Side-chain substitutions in a nanobody designed against a bacterial acylphosphatase

The chosen site on this bacterial acylphosphatase posed a problem of mixed chemistry. Acidic and basic side chains lay side by side on a helix, while the adjoining loops presented aromatic rings, further positive charge and exposed backbone. A binder had to accommodate all of these within one small surface. The structures and binding effects described here, however plausible, were computed and not measured.

Target sequence: MKYILKGKVFGRVQKVGFRAFTKDIADSLGIQGYVRNLEDGTVEFEAIGEKETLEMFLEKLKEGPKHAFVSDIKYNMEVFEDEDYPKSFDILY

Starting nanobody sequence: QVQLVESGGGLVQAGGSLRLSCAASGITVSSYVMGWYRQAPGKERELVAGIKANSDYAYYADSVKGRFTISRDNAKNTVYLQMNSLKPEDTAVYYCAARTARTLKYQYWGQGTQVTVSS

Residues were numbered sequentially along each chain, without an antibody numbering scheme. In the starting model, the nanobody's CDR2 lay against the target's Arg12 and its loop around Phe69, while CDR3 reached the helix bearing Lys62 and Glu63. Every substitution was made in the nanobody. Each mutant was built from, and compared with, the best design so far, called the reference.

The first mutant combined Tyr57Phe in CDR2 with Leu104Met in CDR3. Tyr57 had hydrogen-bonded to the target's Arg12 and His67 backbone, and Leu104 had touched its Lys62, Val70, Asp72 and Ile73. Following these substitutions, the complex was predicted to be about equally stable, and the reference stood. Phe57 lost both hydrogen bonds but rested against Arg12, His67, Ala68 and Phe69, while Met104 lost Ile73. The tyrosine hydroxyl seemed dispensable, although opposing effects could have cancelled.

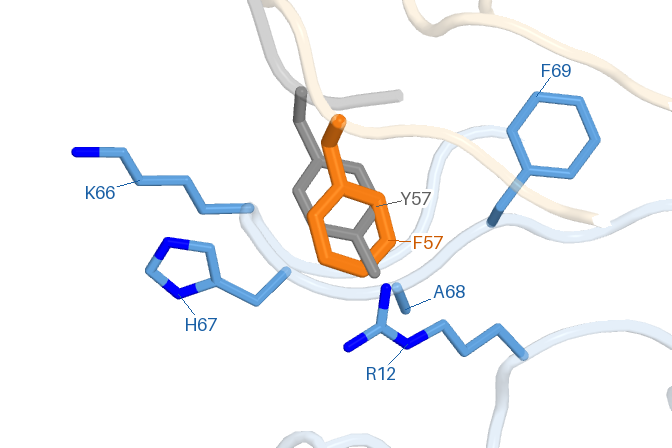
Tyr57Phe beside target Arg12, His67 and Phe69, with the old side chain gray, the new one orange and target residues blue. The close-ups each come from a single predicted structure, whose polar contacts are dashed; some don't hold up in repeat predictions, and the text doesn't count them.

Next, Tyr57Lys was paired with Lys105Met, at a CDR3 position lacking steady target contact. The predicted call was reduced binding. The mutant could not be placed reliably on the target. A lysine near the target's Arg12 might have been repelled, but the two substitutions were not separated.

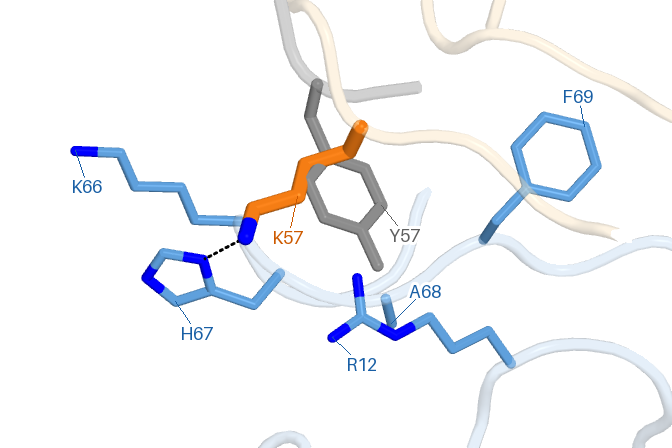
Tyr57Lys near target Arg12 and His67.

Tyr59Asp and Leu104Ile altered a CDR2 ring lying against the target's Arg12 and Phe69, and the leucine beside its Lys62 and Val70. The pair was annotated as strongly affinity-reducing in the prediction, and no dependable binding geometry emerged. Aspartate might have complemented Arg12 in charge, but it could hardly replace a broad aromatic face.

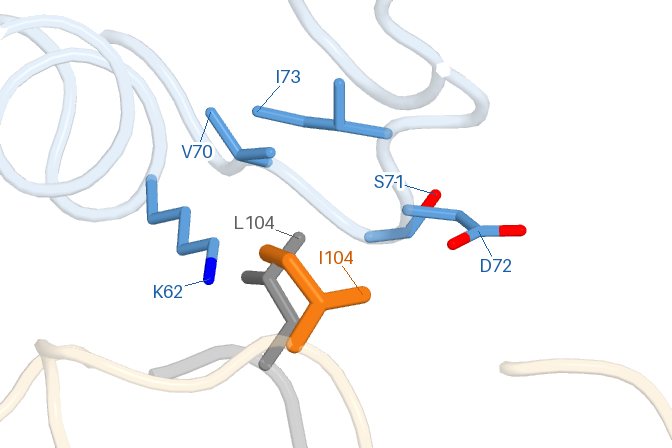
Leu104Ile, from the Tyr59Asp mutant, near target Lys62, Val70 and Ile73.

Tyr59Glu, again with Leu104Ile, put a longer acid in place of the same ring. The modelled complex was much less stable, and its arrangement was uncertain. Extra reach toward Arg12 brought no rescue, though the shared isoleucine, which branches close to the backbone, could have contributed to both losses.

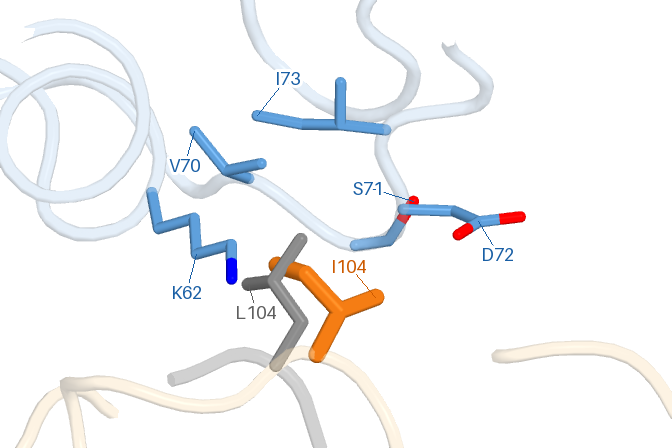
Leu104Ile, from the Tyr59Glu mutant, near target Lys62, Val70 and Ile73.

Ala101His and Leu104Glu changed two CDR3 residues, the alanine having touched the target's Glu63 and the leucine its Lys62 and Val70 to Ile73 region. The calculation called for a large reduction in binding and gave no trustworthy pose. Histidine may have crowded the helix, or glutamate may have been unwelcome near the target's Asp72.

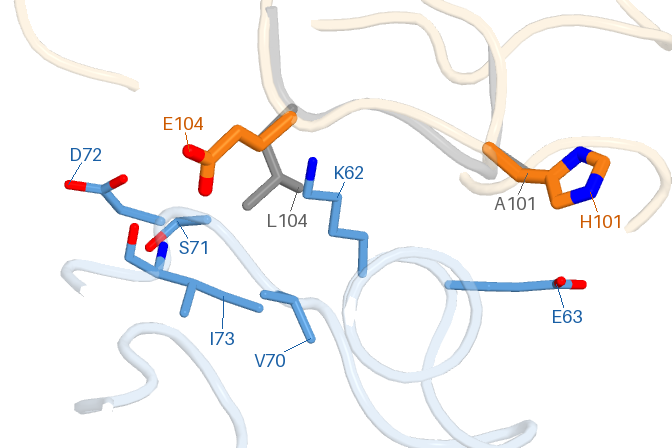
Leu104Glu and Ala101His laid onto the earlier design's pose, near target Lys62, Glu63 and Asp72.

Ala101Lys revisited the position against Glu63, together with Thr103Ala, whose threonine only grazed the target's Lys62. The predicted annotation was affinity-enhancing, and this mutant became the reference. Lys101 kept the contact with Glu63 and added a salt bridge, while Ala103 remained marginal. The nanobody's Leu104 exchanged Val70, Asp72 and Ile73 for the target's Leu58, and its Arg99 now met Lys62. The new charge pair was the likeliest source of the gain, although this mutant did not isolate it.

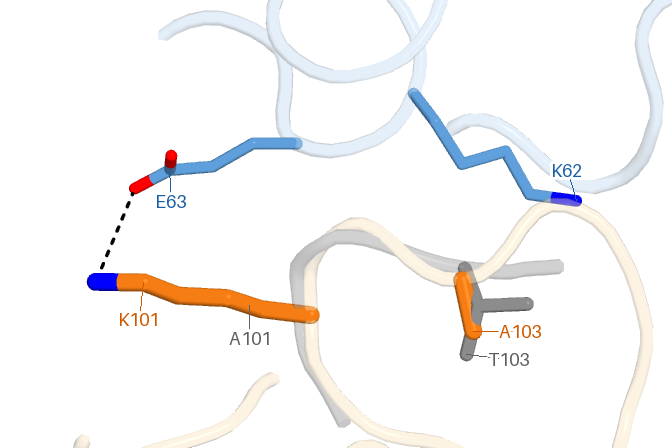
Ala101Lys and Thr103Ala beside target Lys62 and Glu63.

On this background, Tyr57Trp was combined with Arg102Lys. Tyr57 had bonded to Arg12 and His67, while Arg102 in CDR3 had touched the target's Glu59 and formed a salt bridge with Glu63, close to the like-charged Lys60. The complex was computed to be far less stable, with no well-defined placement. Tryptophan may have been too bulky, or lysine a poor stand-in for arginine's broad guanidinium group.

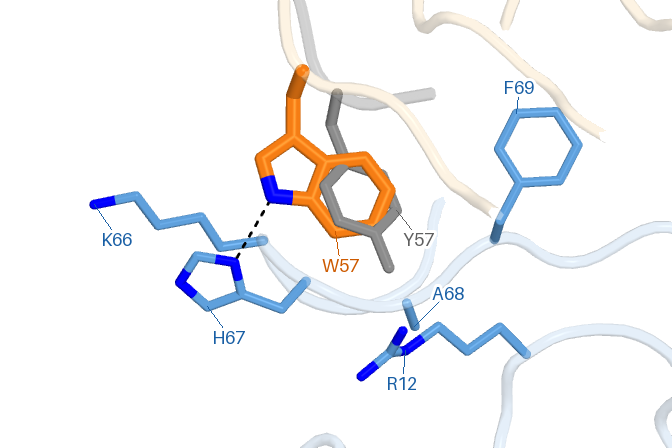
Tyr57Trp near target Arg12, His67 and Phe69.

Tyr59Leu alone replaced the ring that, in this reference, covered the target's Gly11, Arg12 and Phe69. Binding was predicted to fall sharply, and the mutant's position on the target was unresolved. Hydrophobicity by itself therefore seemed insufficient, suggesting that tyrosine's flat shape or reach mattered.

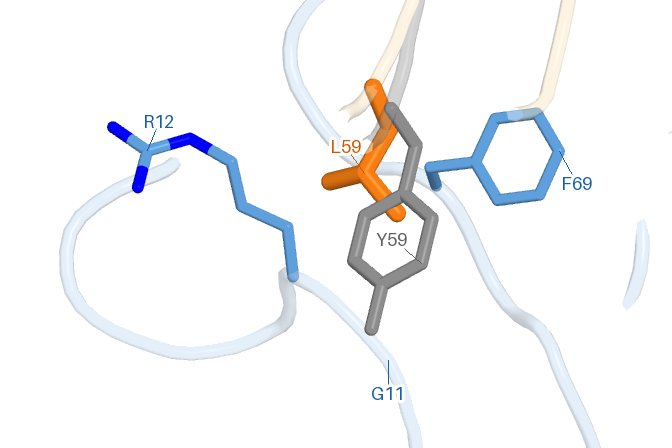
Tyr59Leu near target Gly11, Arg12 and Phe69.

Arg99Ser and Arg102Phe exchanged two CDR3 arginines. Arg99 had lain against the target's Lys62 and hydrogen-bonded to its Val70 backbone, and Arg102 had paired with Glu63. The computed effect was strongly affinity-reducing, and no credible pose was found. Any relief of repulsion from Lys62 and Lys60 was probably outweighed by the loss of polar contacts.

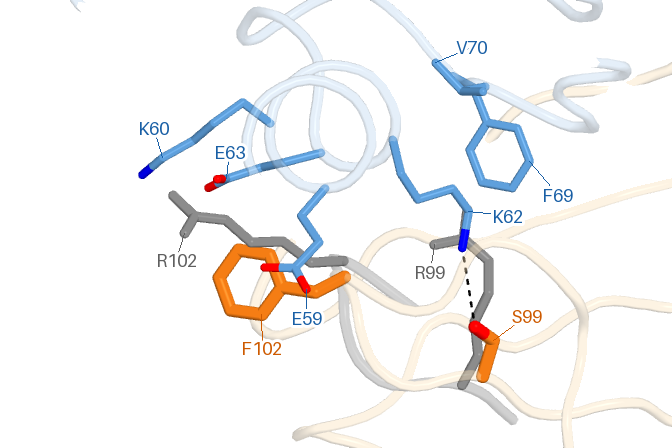
Arg102Phe and Arg99Ser near target Glu59, Lys62, Glu63 and Val70.

Arg102Gly removed just the side chain that had reached Glu59 and Glu63. Following this substitution, the complex was predicted to be less stable. Gly102 only brushed the target's Glu59 and Lys62, and the salt bridge was gone. Arginine thus appeared useful despite the nearby Lys60, although glycine may also have loosened the loop.

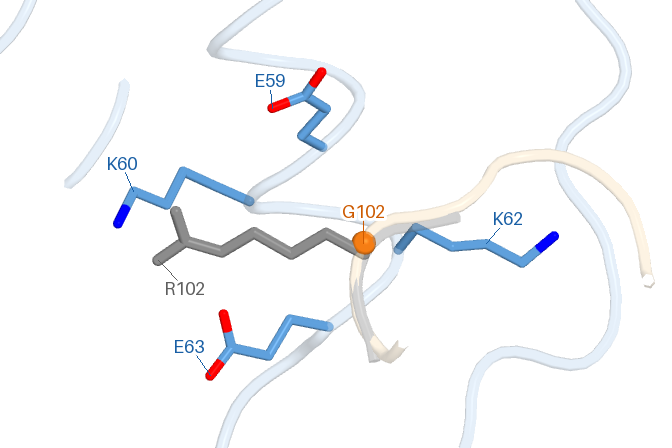
Arg102Gly near target Glu59, Lys62 and Glu63.

Lys52Val and Tyr57Met both lay in CDR2. Lys52 had touched the target's Phe69 and hydrogen-bonded to the backbone of Glu63, Pro65 and Ala68, while Tyr57 had bonded to Arg12 and His67. The predicted call was greatly reduced binding, without a reliable structure. Valine cannot donate side-chain hydrogen bonds to backbone carbonyls, a plausible cause, though methionine's share was unknown.

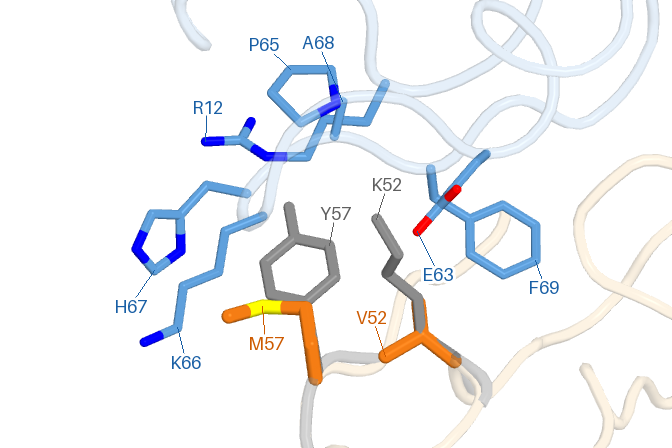
Tyr57Met and Lys52Val laid onto the earlier design's pose, near target Glu63, Pro65, His67 and Ala68.

Lys101Thr replaced the lysine paired with the target's Glu63. The substitution was predicted to be strongly affinity-reducing. Thr101 still touched Glu63 but formed no salt bridge. The nanobody's Lys52 also lost its bond to the Glu63 backbone, and its framework Lys65 came near the like-charged target Arg12. This single change supported the inference that positive charge at position 101 helped to seat the wider interface.

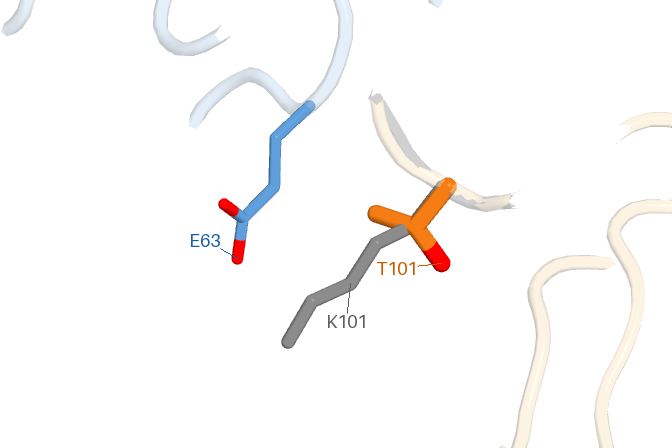
Lys101Thr beside target Glu63.

Tyr57Ile alone replaced the ring that had rested on His67 and made hydrogen bonds to its backbone and to Arg12. The modelled complex was more stable, and the mutant became the reference. Ile57 retained only the contact with His67, while the nanobody's Lys52 lost contact with Phe69 and its Tyr59 with Arg12. These contacts did not explain the gain. A compact, branched side chain may simply have fitted better.

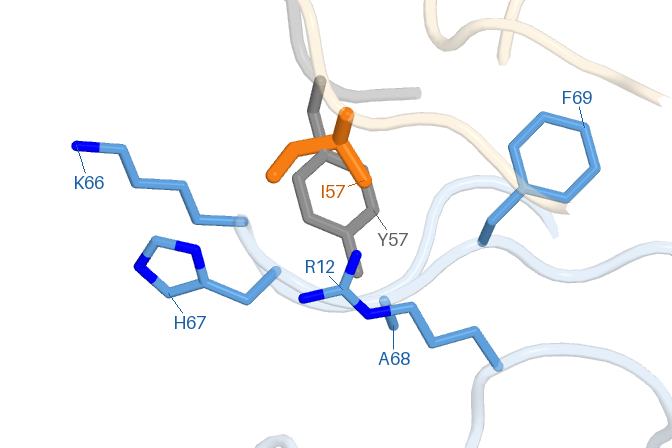
Tyr57Ile beside target Arg12 and His67.

Arg99Trp exchanged the arginine that lay beside the target's Lys62 and bonded to its Val70 backbone. Binding was predicted to drop steeply, and no convincing pose remained. The arginine's slender reach to the backbone was probably worth more than the cost of neighbouring a like charge.

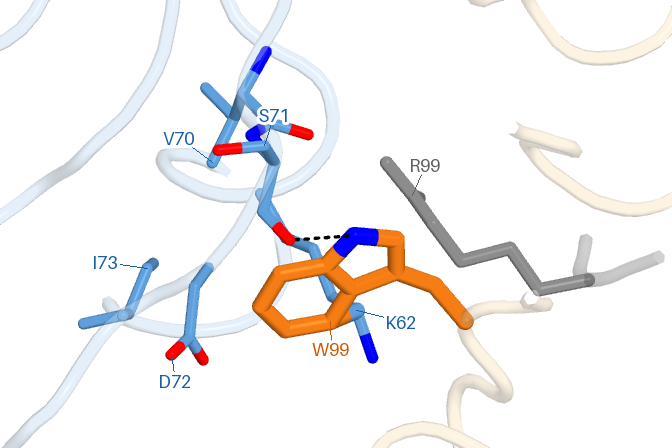
Arg99Trp near target Lys62 and Val70.

Arg102Lys, at the contact with Glu59 and Glu63, was then combined with Tyr106Lys, whose CDR3 tyrosine lightly touched the target's Phe69. The predicted annotation was strongly affinity-reducing, and the binding mode was undetermined. Both mutants containing Lys102 had fared poorly, hinting that charge alone could not replace arginine, but each carried a second substitution.

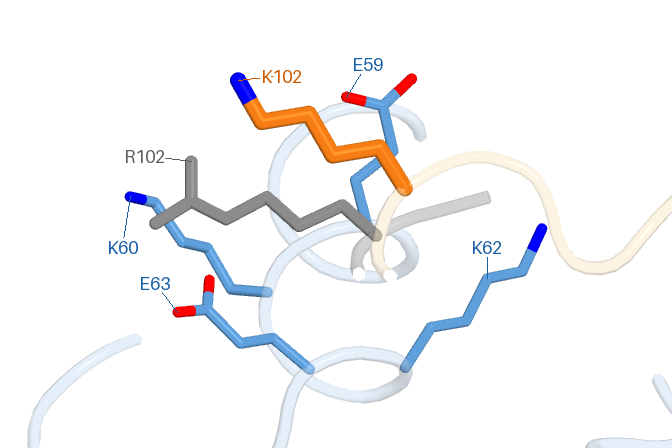
Arg102Lys near target Glu59, Lys60 and Glu63.

Leu104Gln was paired with Gln107Ala. Leu104 had contacted the target's Leu58 and Lys62, bonding to the latter through its own backbone, whereas Gln107 in CDR3 had no steady contact. The complex was predicted to be more stable, and this mutant became the reference. Gln104 kept both interactions with Lys62 and added a hydrogen bond to the Leu58 backbone, while Ala107 stayed out of contact. The neutral amide plausibly suited this exposed backbone, though an indirect contribution from Ala107 was not excluded.

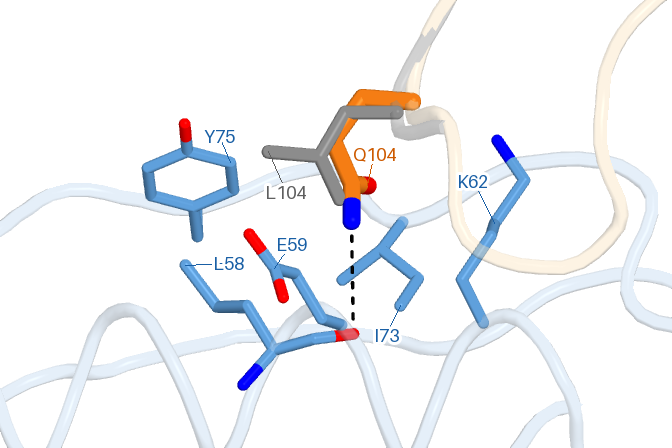
Leu104Gln beside target Leu58 and Lys62.

Tyr59Pro replaced the ring now lying against the target's Gly11, Phe69 and Ser71. The calculation indicated much weaker binding and could not settle on a pose. Like the other replacements here, proline lacked an aromatic face, and it may also have distorted the nanobody's backbone.

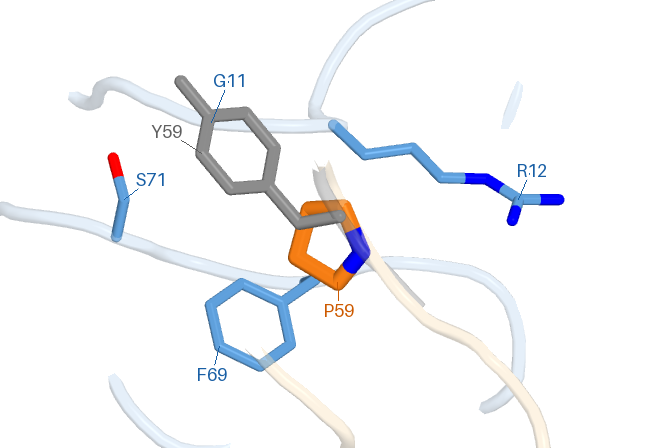
Tyr59Pro laid onto the earlier design's pose, near target Gly11, Phe69 and Ser71.

Ile57Phe and Arg99Tyr introduced rings where isoleucine had touched the target's Arg12 and His67 and arginine had engaged its Lys62 and Val70. The computed effect was strongly affinity-reducing, with no dependable structure. Phe57 had been tolerated in the first mutant, so loss of Arg99 was the likelier cause, although the backgrounds differed.

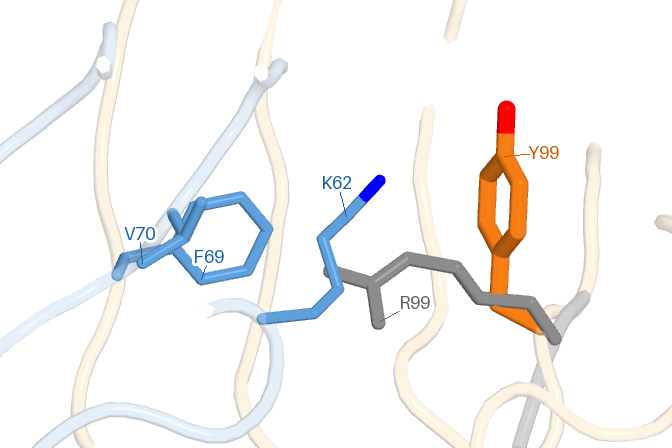
Arg99Tyr laid onto the earlier design's pose, near target Lys62, Phe69 and Val70.

The best design overall carried Tyr57Ile, Ala101Lys, Thr103Ala, Leu104Gln and Gln107Ala. It was predicted to bind far better than the starting nanobody, and its interface was modelled with confidence.

Final nanobody sequence: QVQLVESGGGLVQAGGSLRLSCAASGITVSSYVMGWYRQAPGKERELVAGIKANSDIAYYADSVKGRFTISRDNAKNTVYLQMNSLKPEDTAVYYCAARTKRAQKYAYWGQGTQVTVSS

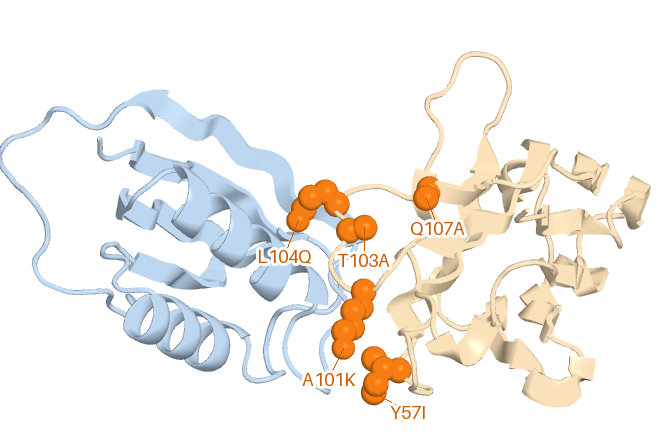
The whole final complex, with the target pale blue, the nanobody pale orange and side chains differing from the start as orange spheres.

Taken together, the predictions favored a binder that met the target's Glu63 with two basic side chains, Lys101 and Arg102, and offered hydrogen-bond donors to exposed backbone. Those donors were Lys52 for Glu63, Pro65, Lys66 and Ala68, Arg99 for Val70 and, less certainly, Gln104 for Leu58. They also favored aromatic Tyr59 over the target's Gly11, Phe69 and Ser71, and compact, hydrophobic Ile57 against Arg12 and His67. The nanobody's Val33 and Leu47, never varied, completed the contact at Phe69 and Ser71.

The predictions argued against replacing the ring at position 59, removing the charge at 101 or 102, or exchanging Arg99 merely because a target lysine lay nearby. On the weaker evidence of paired substitutions, they also disfavored valine at 52, lysine at 102, isoleucine or glutamate at 104, and lysine, methionine or tryptophan at 57.